Interviewer: We start from a nanobody modelled against a carrier domain-containing protein, with residues numbered sequentially along each chain.

The target: MGLDTVELVICIEKEFAIHIADQDAAQIFTVGQLCAYIELCQFTAHGFAVASQDSIYRRVVQILVGEFGIPAKKINRSARFIDDLGLD

The starting nanobody: EVQLVESGGGLVQTGGSLRLSCTASGSISSFKAMGWYRQVPGTQYELVAGIASTGAISYEDSVKGRFTISRDNAKNTLYLQMNSLKPEDTGMYYCAGILKGGRGFSWGQGTQVTVSS

Predicted structure:
Amino acid sequence: MGLDTVELVICIEKEFAIHIADQDAAQIFTVGQLCAYIELCQFTAHGFAVASQDSIYRRVVQILVGEFGIPAKKINRSARFIDDLGLD
Amino acid sequence: EVQLVESGGGLVQTGGSLRLSCTASGSISSFKAMGWYRQVPGTQYELVAGIASTGAISYEDSVKGRFTISRDNAKNTLYLQMNSLKPEDTGMYYCAGILKGGRGFSWGQGTQVTVSS
Repeated sequence: MGLDTVELVICIEKEFAIHIADQDAAQIFTVGQLCAYIELCQFTAHGFAVASQDSIYRRVVQILVGEFGIPAKKINRSARFIDDLGLD
Repeated sequence: EVQLVESGGGLVQTGGSLRLSCTASGSISSFKAMGWYRQVPGTQYELVAGIASTGAISYEDSVKGRFTISRDNAKNTLYLQMNSLKPEDTGMYYCAGILKGGRGFSWGQGTQVTVSS
């Protein structure tokens, strides 16, 4: 896991108030998978989904654009963080 | 590390039924949460139904009363019974799960459901 992906995990943990174990992070390759992971984490914590899937996606996109400078047009749920978005 | 493999998708007419299966390579009781997601290409992933180890179940509003999520621990299988199918239910259906104790996250390869009018 490179510096960008470690930094992304930290940003996501802060934004959604969740913990992402290293073994879980190693199995998240796309934006869509990350959003699904966040939703399931919130579900286990509260017994229901706290934020809508669309809201989670918009907030993840904001982090990718704002903190990592990734052009919004490159971002979609199938985009792979390393291969498509260029994170290290 | 635990693989999830979906099956049971196919082509069905409006009003028909399908039962999706998601078989885990390890014990399904190891998951603190599992869910069925669907995606029409070019759209967002949508949580269709979720089930937590606590027994909590959640359904997306558009499928309530038509879809039922269940699990069979002895068979290590998560099910999605889909009744009264509509063309809007067409999509690729994925099984996903988070293991207890931070031991992994699994996302299957998907099974296609196509509902013809």

How does it sit?

Designer: It lies across a mostly helical surface. In CDR3, Phe105 rests against the target's Asp24, Gln27, Ile28 and Tyr37, and Ile98 against its Tyr37, Leu40 and Cys41. CDR2 gathers around target Phe43, while the framework reaches target Ala36 and Arg77. These structures, like every gain, loss or tie we discuss, are computational estimates rather than measurements.

Interviewer: Take F105I, which replaces that ring beside target Ile28 and Tyr37. Does it improve predicted binding?

Designer: No, it's a regression, and the model cannot place the mutant reliably. Isoleucine is hydrophobic too, but it probably lacks the reach and flat face this patch favors.

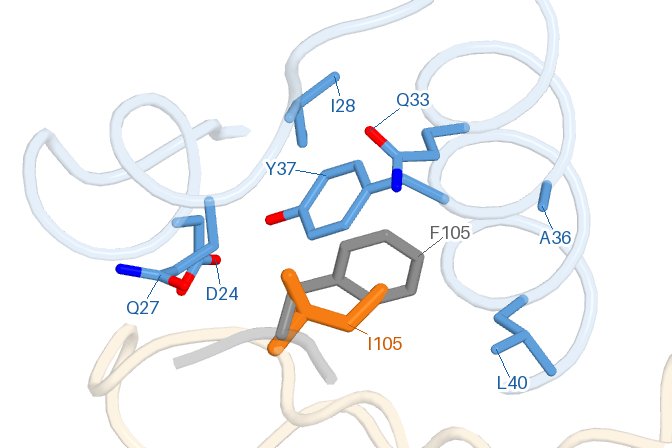
F105I near target Asp24, Gln27, Ile28 and Tyr37, with the old side chain gray, the new one orange and target residues blue. Only one of the repeated predictions is pictured each time, with dashes for its possible hydrogen bonds; only those that persist from model to model count as bonds in the text.

Interviewer: R103K+F105S changes the same ring, plus an arginine that grazes target Gln23 and Asp24. Any predicted penalty?

Designer: Yes, a penalty, with an uncertain pose. Lysine keeps the charge while serine gives up the ring, so I suspect the serine, though the pair doesn't separate them.

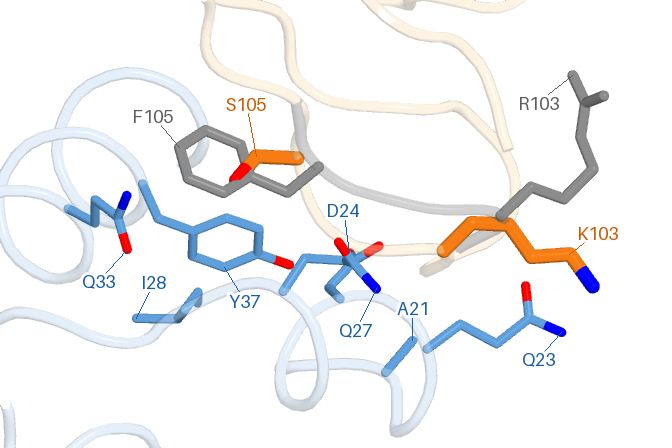
R103K+F105S laid onto the parent's pose, with target Gln23, Asp24, Ile28 and Tyr37.

Interviewer: F105Y adds a hydroxyl to the ring touching target Asp24, Gln27, Ile28 and Tyr37. True or false: it strengthens predicted binding.

Designer: True, and this mutant becomes the parent. Tyr105 keeps those contacts and adds hydrogen bonds to the backbone of target Gln33 and Tyr37, which likely anchor the ring.

Elsewhere, binder Ala33 meets target Leu40, binder Tyr37 hydrogen-bonds to target Glu39, and the backbone of binder Arg103 bonds to target Gln23. In exchange, binder Tyr37, Tyr45 and Leu47 lose their packing against target Leu40, Gly32 and Glu39, respectively.

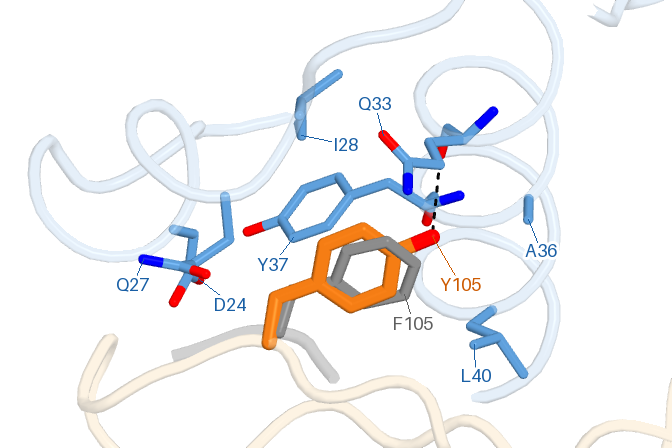
F105Y among target Asp24, Gln27, Ile28, Gln33 and Tyr37.

Interviewer: In G50R+I98T, the glycine just brushes target Phe43, and the isoleucine lies against target Tyr37 and Leu40. Is predicted binding impaired?

Designer: Yes, severely, and no dependable pose emerges. Arginine brings bulk and charge where there was no side chain, while threonine makes a hydrophobic contact smaller and more polar. Either could be responsible.

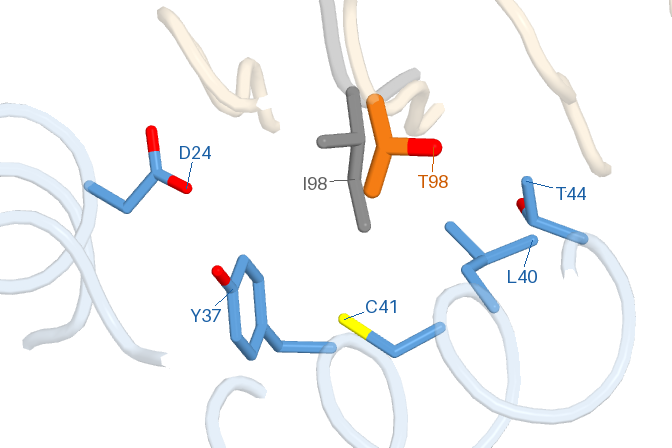
I98T, from G50R+I98T, beside target Tyr37, Leu40 and Cys41.

Interviewer: A33V+I98M alters two binder residues that both touch target Leu40. Is that an improvement in the model?

Designer: No, a large regression, with the placement in doubt. Both replacements are hydrophobic, so shape may be the issue: valine adds a branch, and methionine trades one for a flexible chain.

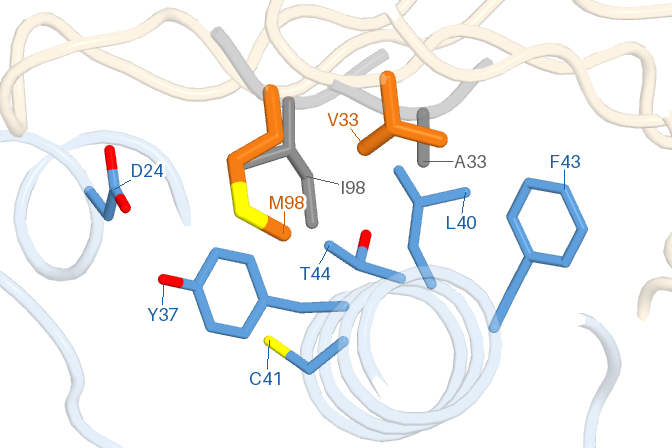
A33V+I98M around target Tyr37, Leu40 and Cys41.

Interviewer: With A33Q+G104H, the alanine contacts target Leu40, and the glycine's backbone hydrogen-bonds to target Asp24. Any computed penalty?

Designer: Yes, a heavy one, and the pose is unresolved. Glutamine may crowd the leucine, or histidine may disturb a loop shape that depends on glycine's flexibility.

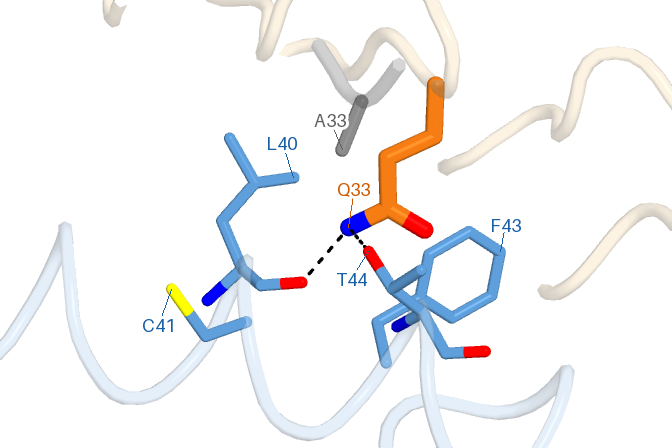
A33Q, from A33Q+G104H, near target Leu40, Phe43 and Thr44.

Interviewer: I57P+A96G replaces residues that only skim target Phe43 and Leu40, respectively. True or false: modelled binding gets stronger.

Designer: False; it's predicted to be much weaker, with no trustworthy pose. Such light contacts explain little. Proline restricts the backbone and glycine loosens it, so either might unsettle the nanobody's own structure.

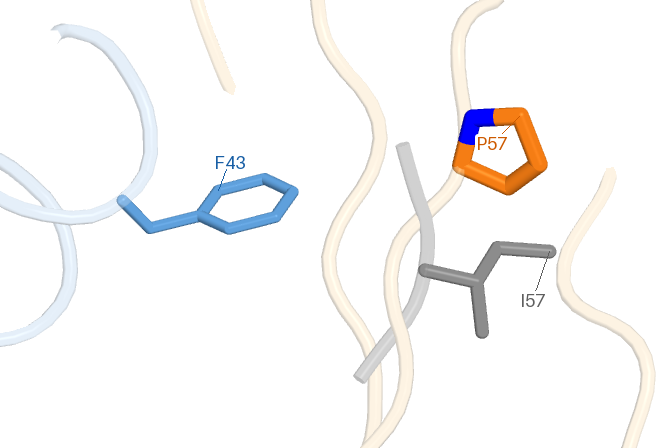
I57P, from I57P+A96G, beside target Phe43.

Interviewer: In S58T+Y105S, Ser58 lies against target Phe43, and Tyr105 supplies its ring contacts and two hydrogen bonds to the target backbone. Is binding expected to suffer?

Designer: Yes, badly, and the model settles on no clear arrangement. Serine has a hydroxyl, but presumably cannot deliver it as far as tyrosine does or replace the ring. The threonine's share is unknown.

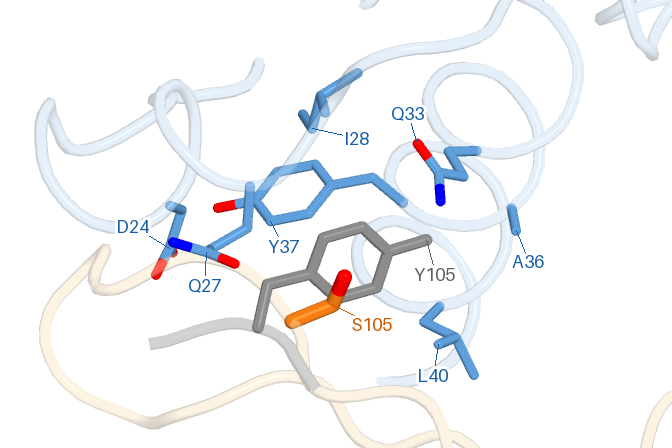
Y105S, from S58T+Y105S, laid onto the parent's pose near target Asp24, Ile28, Gln33 and Tyr37.

Interviewer: S30D+S58P changes a serine with no stable target contact and the serine against target Phe43. Does predicted binding improve?

Designer: Yes, and both edits enter the parent. Asp30 makes no lasting contact either, while Pro58 stays against Phe43. Binder Leu47 now joins it there, and binder Thr54 meets target Thr44. Proline's nonpolar ring plausibly suits an aromatic neighbor, but neither edit can be credited alone.

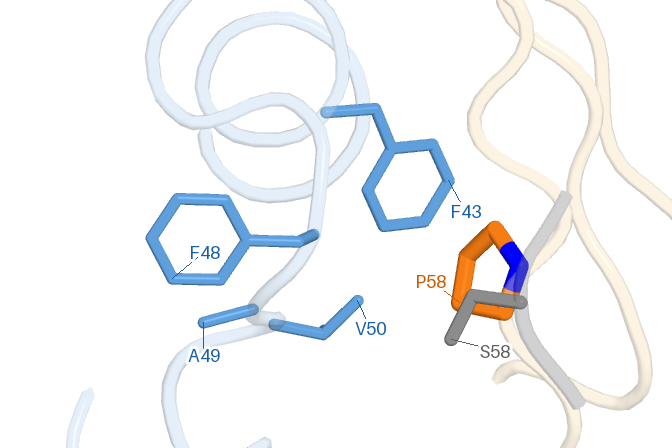
S58P, from S30D+S58P, near target Phe43, Phe48 and Ala49.

Interviewer: I98L+Y105F rearranges the side chain against target Tyr37 and Leu40, and removes the hydroxyl of the tyrosine bonded to the target backbone. Any penalty in the prediction?

Designer: Yes, a large one, without a reliable pose. Phenylalanine cannot make those side-chain hydrogen bonds, and the earlier comparison already favored tyrosine. Leucine's different branching may add to the cost.

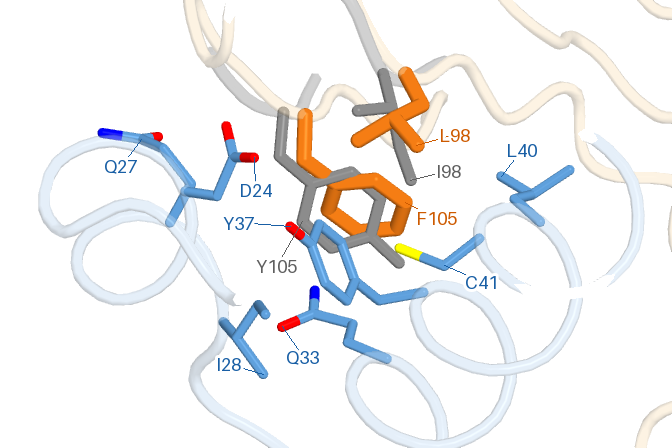
I98L+Y105F with target Asp24, Ile28, Gln33, Tyr37 and Leu40.

Interviewer: K32L replaces a CDR1 lysine that leans on target Thr44. True or false: it strengthens computed binding.

Designer: False; predicted binding falls sharply and the pose becomes uncertain. That contact alone doesn't explain so large a drop. Perhaps this position needs lysine's slender reach or its charge.

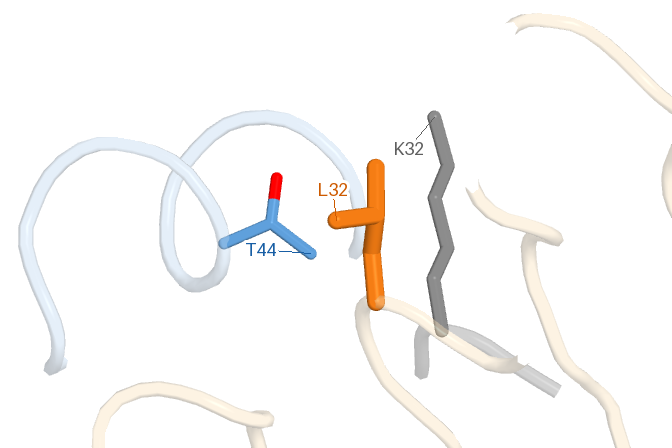
K32L next to target Thr44.

Interviewer: Y105A trims the tyrosine touching target Asp24, Gln27, Ile28, Gln33 and Tyr37. Is modelled binding impaired?

Designer: Yes, greatly, and the mutant has no convincing placement. A methyl group offers neither the ring's surface nor its hydroxyl. As a lone edit, this is good evidence that Tyr105 anchors the modelled interface.

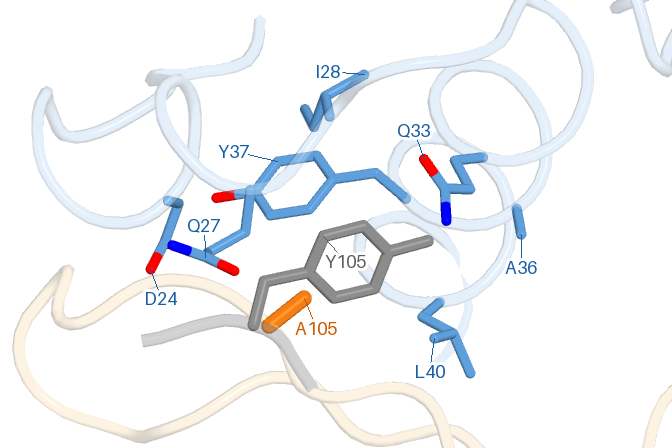
Y105A laid onto the parent's pose, with target Asp24, Gln27, Ile28, Gln33 and Tyr37.

Interviewer: I98A shortens the isoleucine against target Tyr37 and Leu40. Does it represent a predicted improvement?

Designer: No, a major regression, again with a doubtful pose. Alanine probably leaves a gap between those target side chains. This shows that position 98 matters by itself, which the paired edits could only suggest.

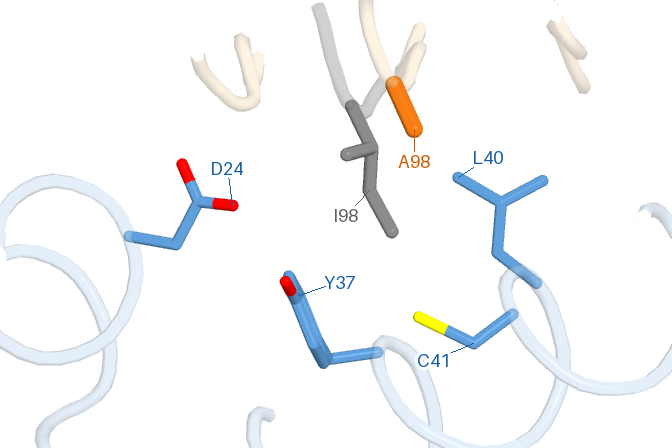
I98A beside target Tyr37, Leu40 and Cys41.

Interviewer: In A56T+G104D, the alanine now rests on target Gly47, and the glycine's backbone bonds to target Asp24. Any expected penalty?

Designer: Yes, a steep one, and the pose can't be trusted. An aspartate could repel Asp24 or, like histidine, constrain the loop. Threonine could also crowd Gly47, so the cause stays open.

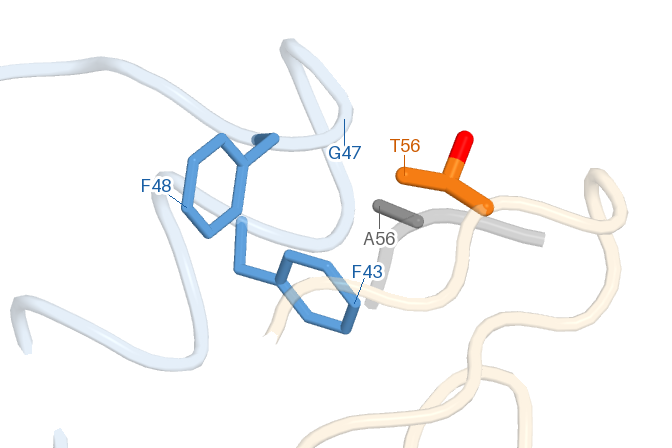
A56T, from A56T+G104D, near target Phe43, Gly47 and Phe48.

Interviewer: G102L gives a side chain to a CDR3 glycine in glancing contact with target Ala21, Gln23 and Asp24. True or false: predicted binding strengthens.

Designer: False; it's computed to weaken greatly, with no settled pose. The loop may need a backbone turn that glycine makes easily, or leucine may fit poorly along this rather polar edge.

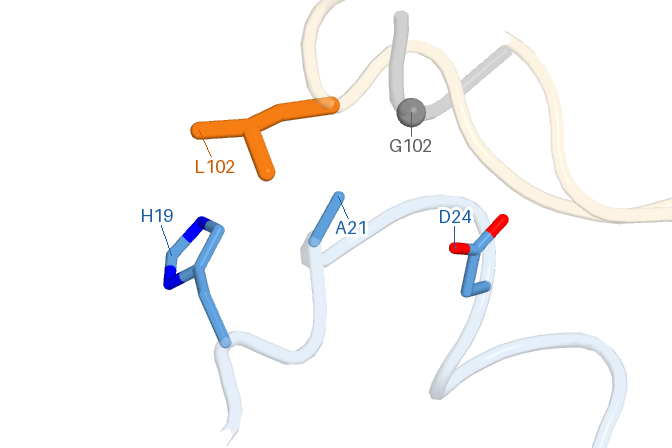
G102L near target His19, Ala21 and Asp24.

Interviewer: A96T enlarges the alanine at the base of CDR3, which only brushes target Leu40. Is predicted binding impaired?

Designer: Not at all; it's enhanced, and Thr96 is carried into the parent. It still only brushes Leu40, so the contacts don't explain the gain. A slightly larger side chain might support the loop better.

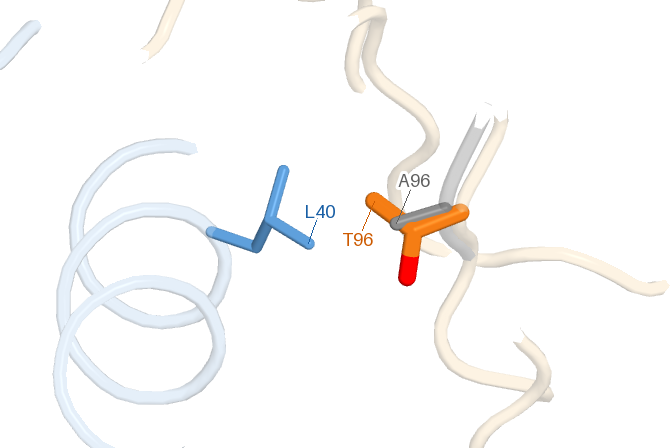
A96T beside target Leu40.

Interviewer: P58I+T96V replaces the proline against target Phe43 and that threonine near target Leu40. Does modelled binding improve?

Designer: No; it's predicted to be about the same, so the parent stays. Ile58 touches target Phe43 and Ala49, and Val96 sits more firmly against Leu40. Binder Tyr37 and Ala56 regain target Leu40 and Phe43, and binder Leu47 moves from Phe43 to Glu39. However, binder Ala33 loses Leu40, and binder Gln39 loses a hydrogen bond to target Ser78. The gains and losses may simply cancel.

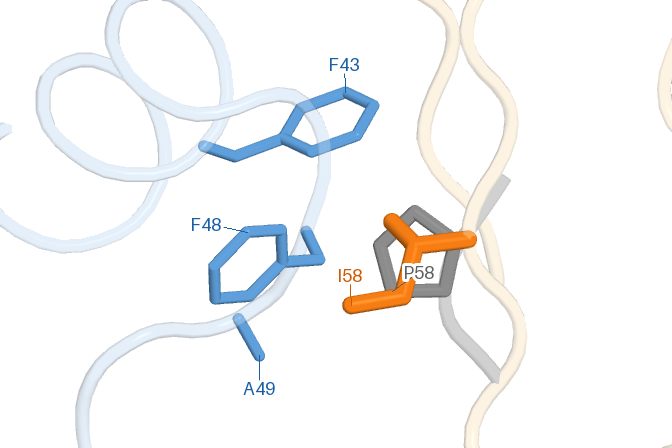
P58I, from P58I+T96V, near target Phe43, Phe48 and Ala49.

Interviewer: A33L+I98L puts leucine in place of two residues touching target Leu40, with Ile98 also against target Tyr37. Any computed penalty?

Designer: Yes, a large one, with no credible pose. Leucine may be too bulky at 33 or branched unsuitably at 98. Every mutant enlarging Ala33 fares poorly, though each carries another edit too.

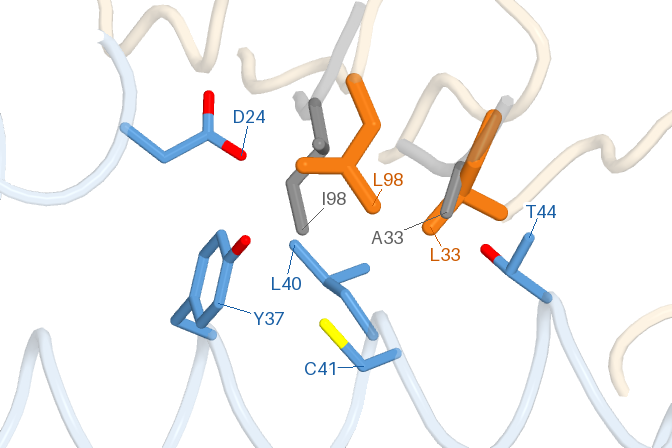
A33L+I98L around target Tyr37, Leu40 and Cys41.

Interviewer: Which design comes out best overall?

Designer: The one carrying S30D+S58P+A96T+F105Y. Its predicted binding is far better than the starting design's, though confidence in the modelled interface is only moderate.

Its sequence: EVQLVESGGGLVQTGGSLRLSCTASGSISDFKAMGWYRQVPGTQYELVAGIASTGAIPYEDSVKGRFTISRDNAKNTLYLQMNSLKPEDTGMYYCTGILKGGRGYSWGQGTQVTVSS

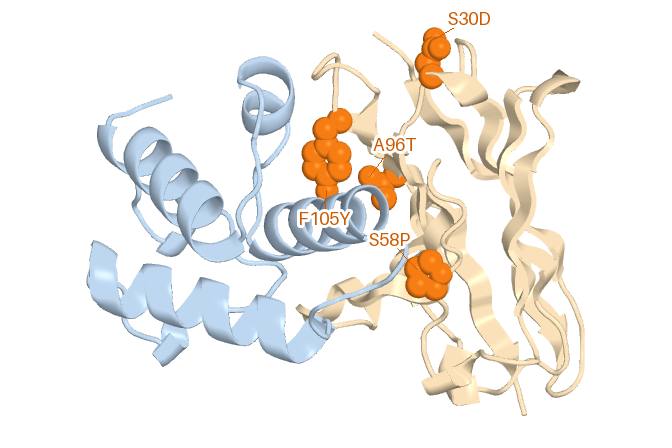
The final complex, with the target pale blue, the binder pale orange and the side chains that differ from the start as orange spheres.

Interviewer: So what does this target want from a binder?

Designer: The predictions favor two anchors in CDR3. One is tyrosine at 105, with its ring against target Asp24, Gln27, Ile28 and Tyr37, and hydrogen bonds to the backbone of target Gln33 and Tyr37. The other is isoleucine at 98, against target Tyr37 and Leu40. Alanine at either position is very costly, and no mutant replacing Ile98 holds up, even with a similar hydrophobic residue.

Around them, the models favor lysine at 32, glycine at 102 and threonine at 96. Target Phe43 accepts a nonpolar partner at binder position 58, either proline or isoleucine, although both appear only in paired edits. The retained framework also contributes: binder Tyr37 and Trp107 meet target Ala36, while binder Gln39, Gln44 and Tyr45 hydrogen-bond to the target's Arg77 and Ser78 loop.

The predictions argue against shrinking the anchors, dropping the Tyr105 hydroxyl, or putting leucine at 32 or 102. On less direct evidence, they also favor leaving binder Ala33, Gly50 and Gly104 small.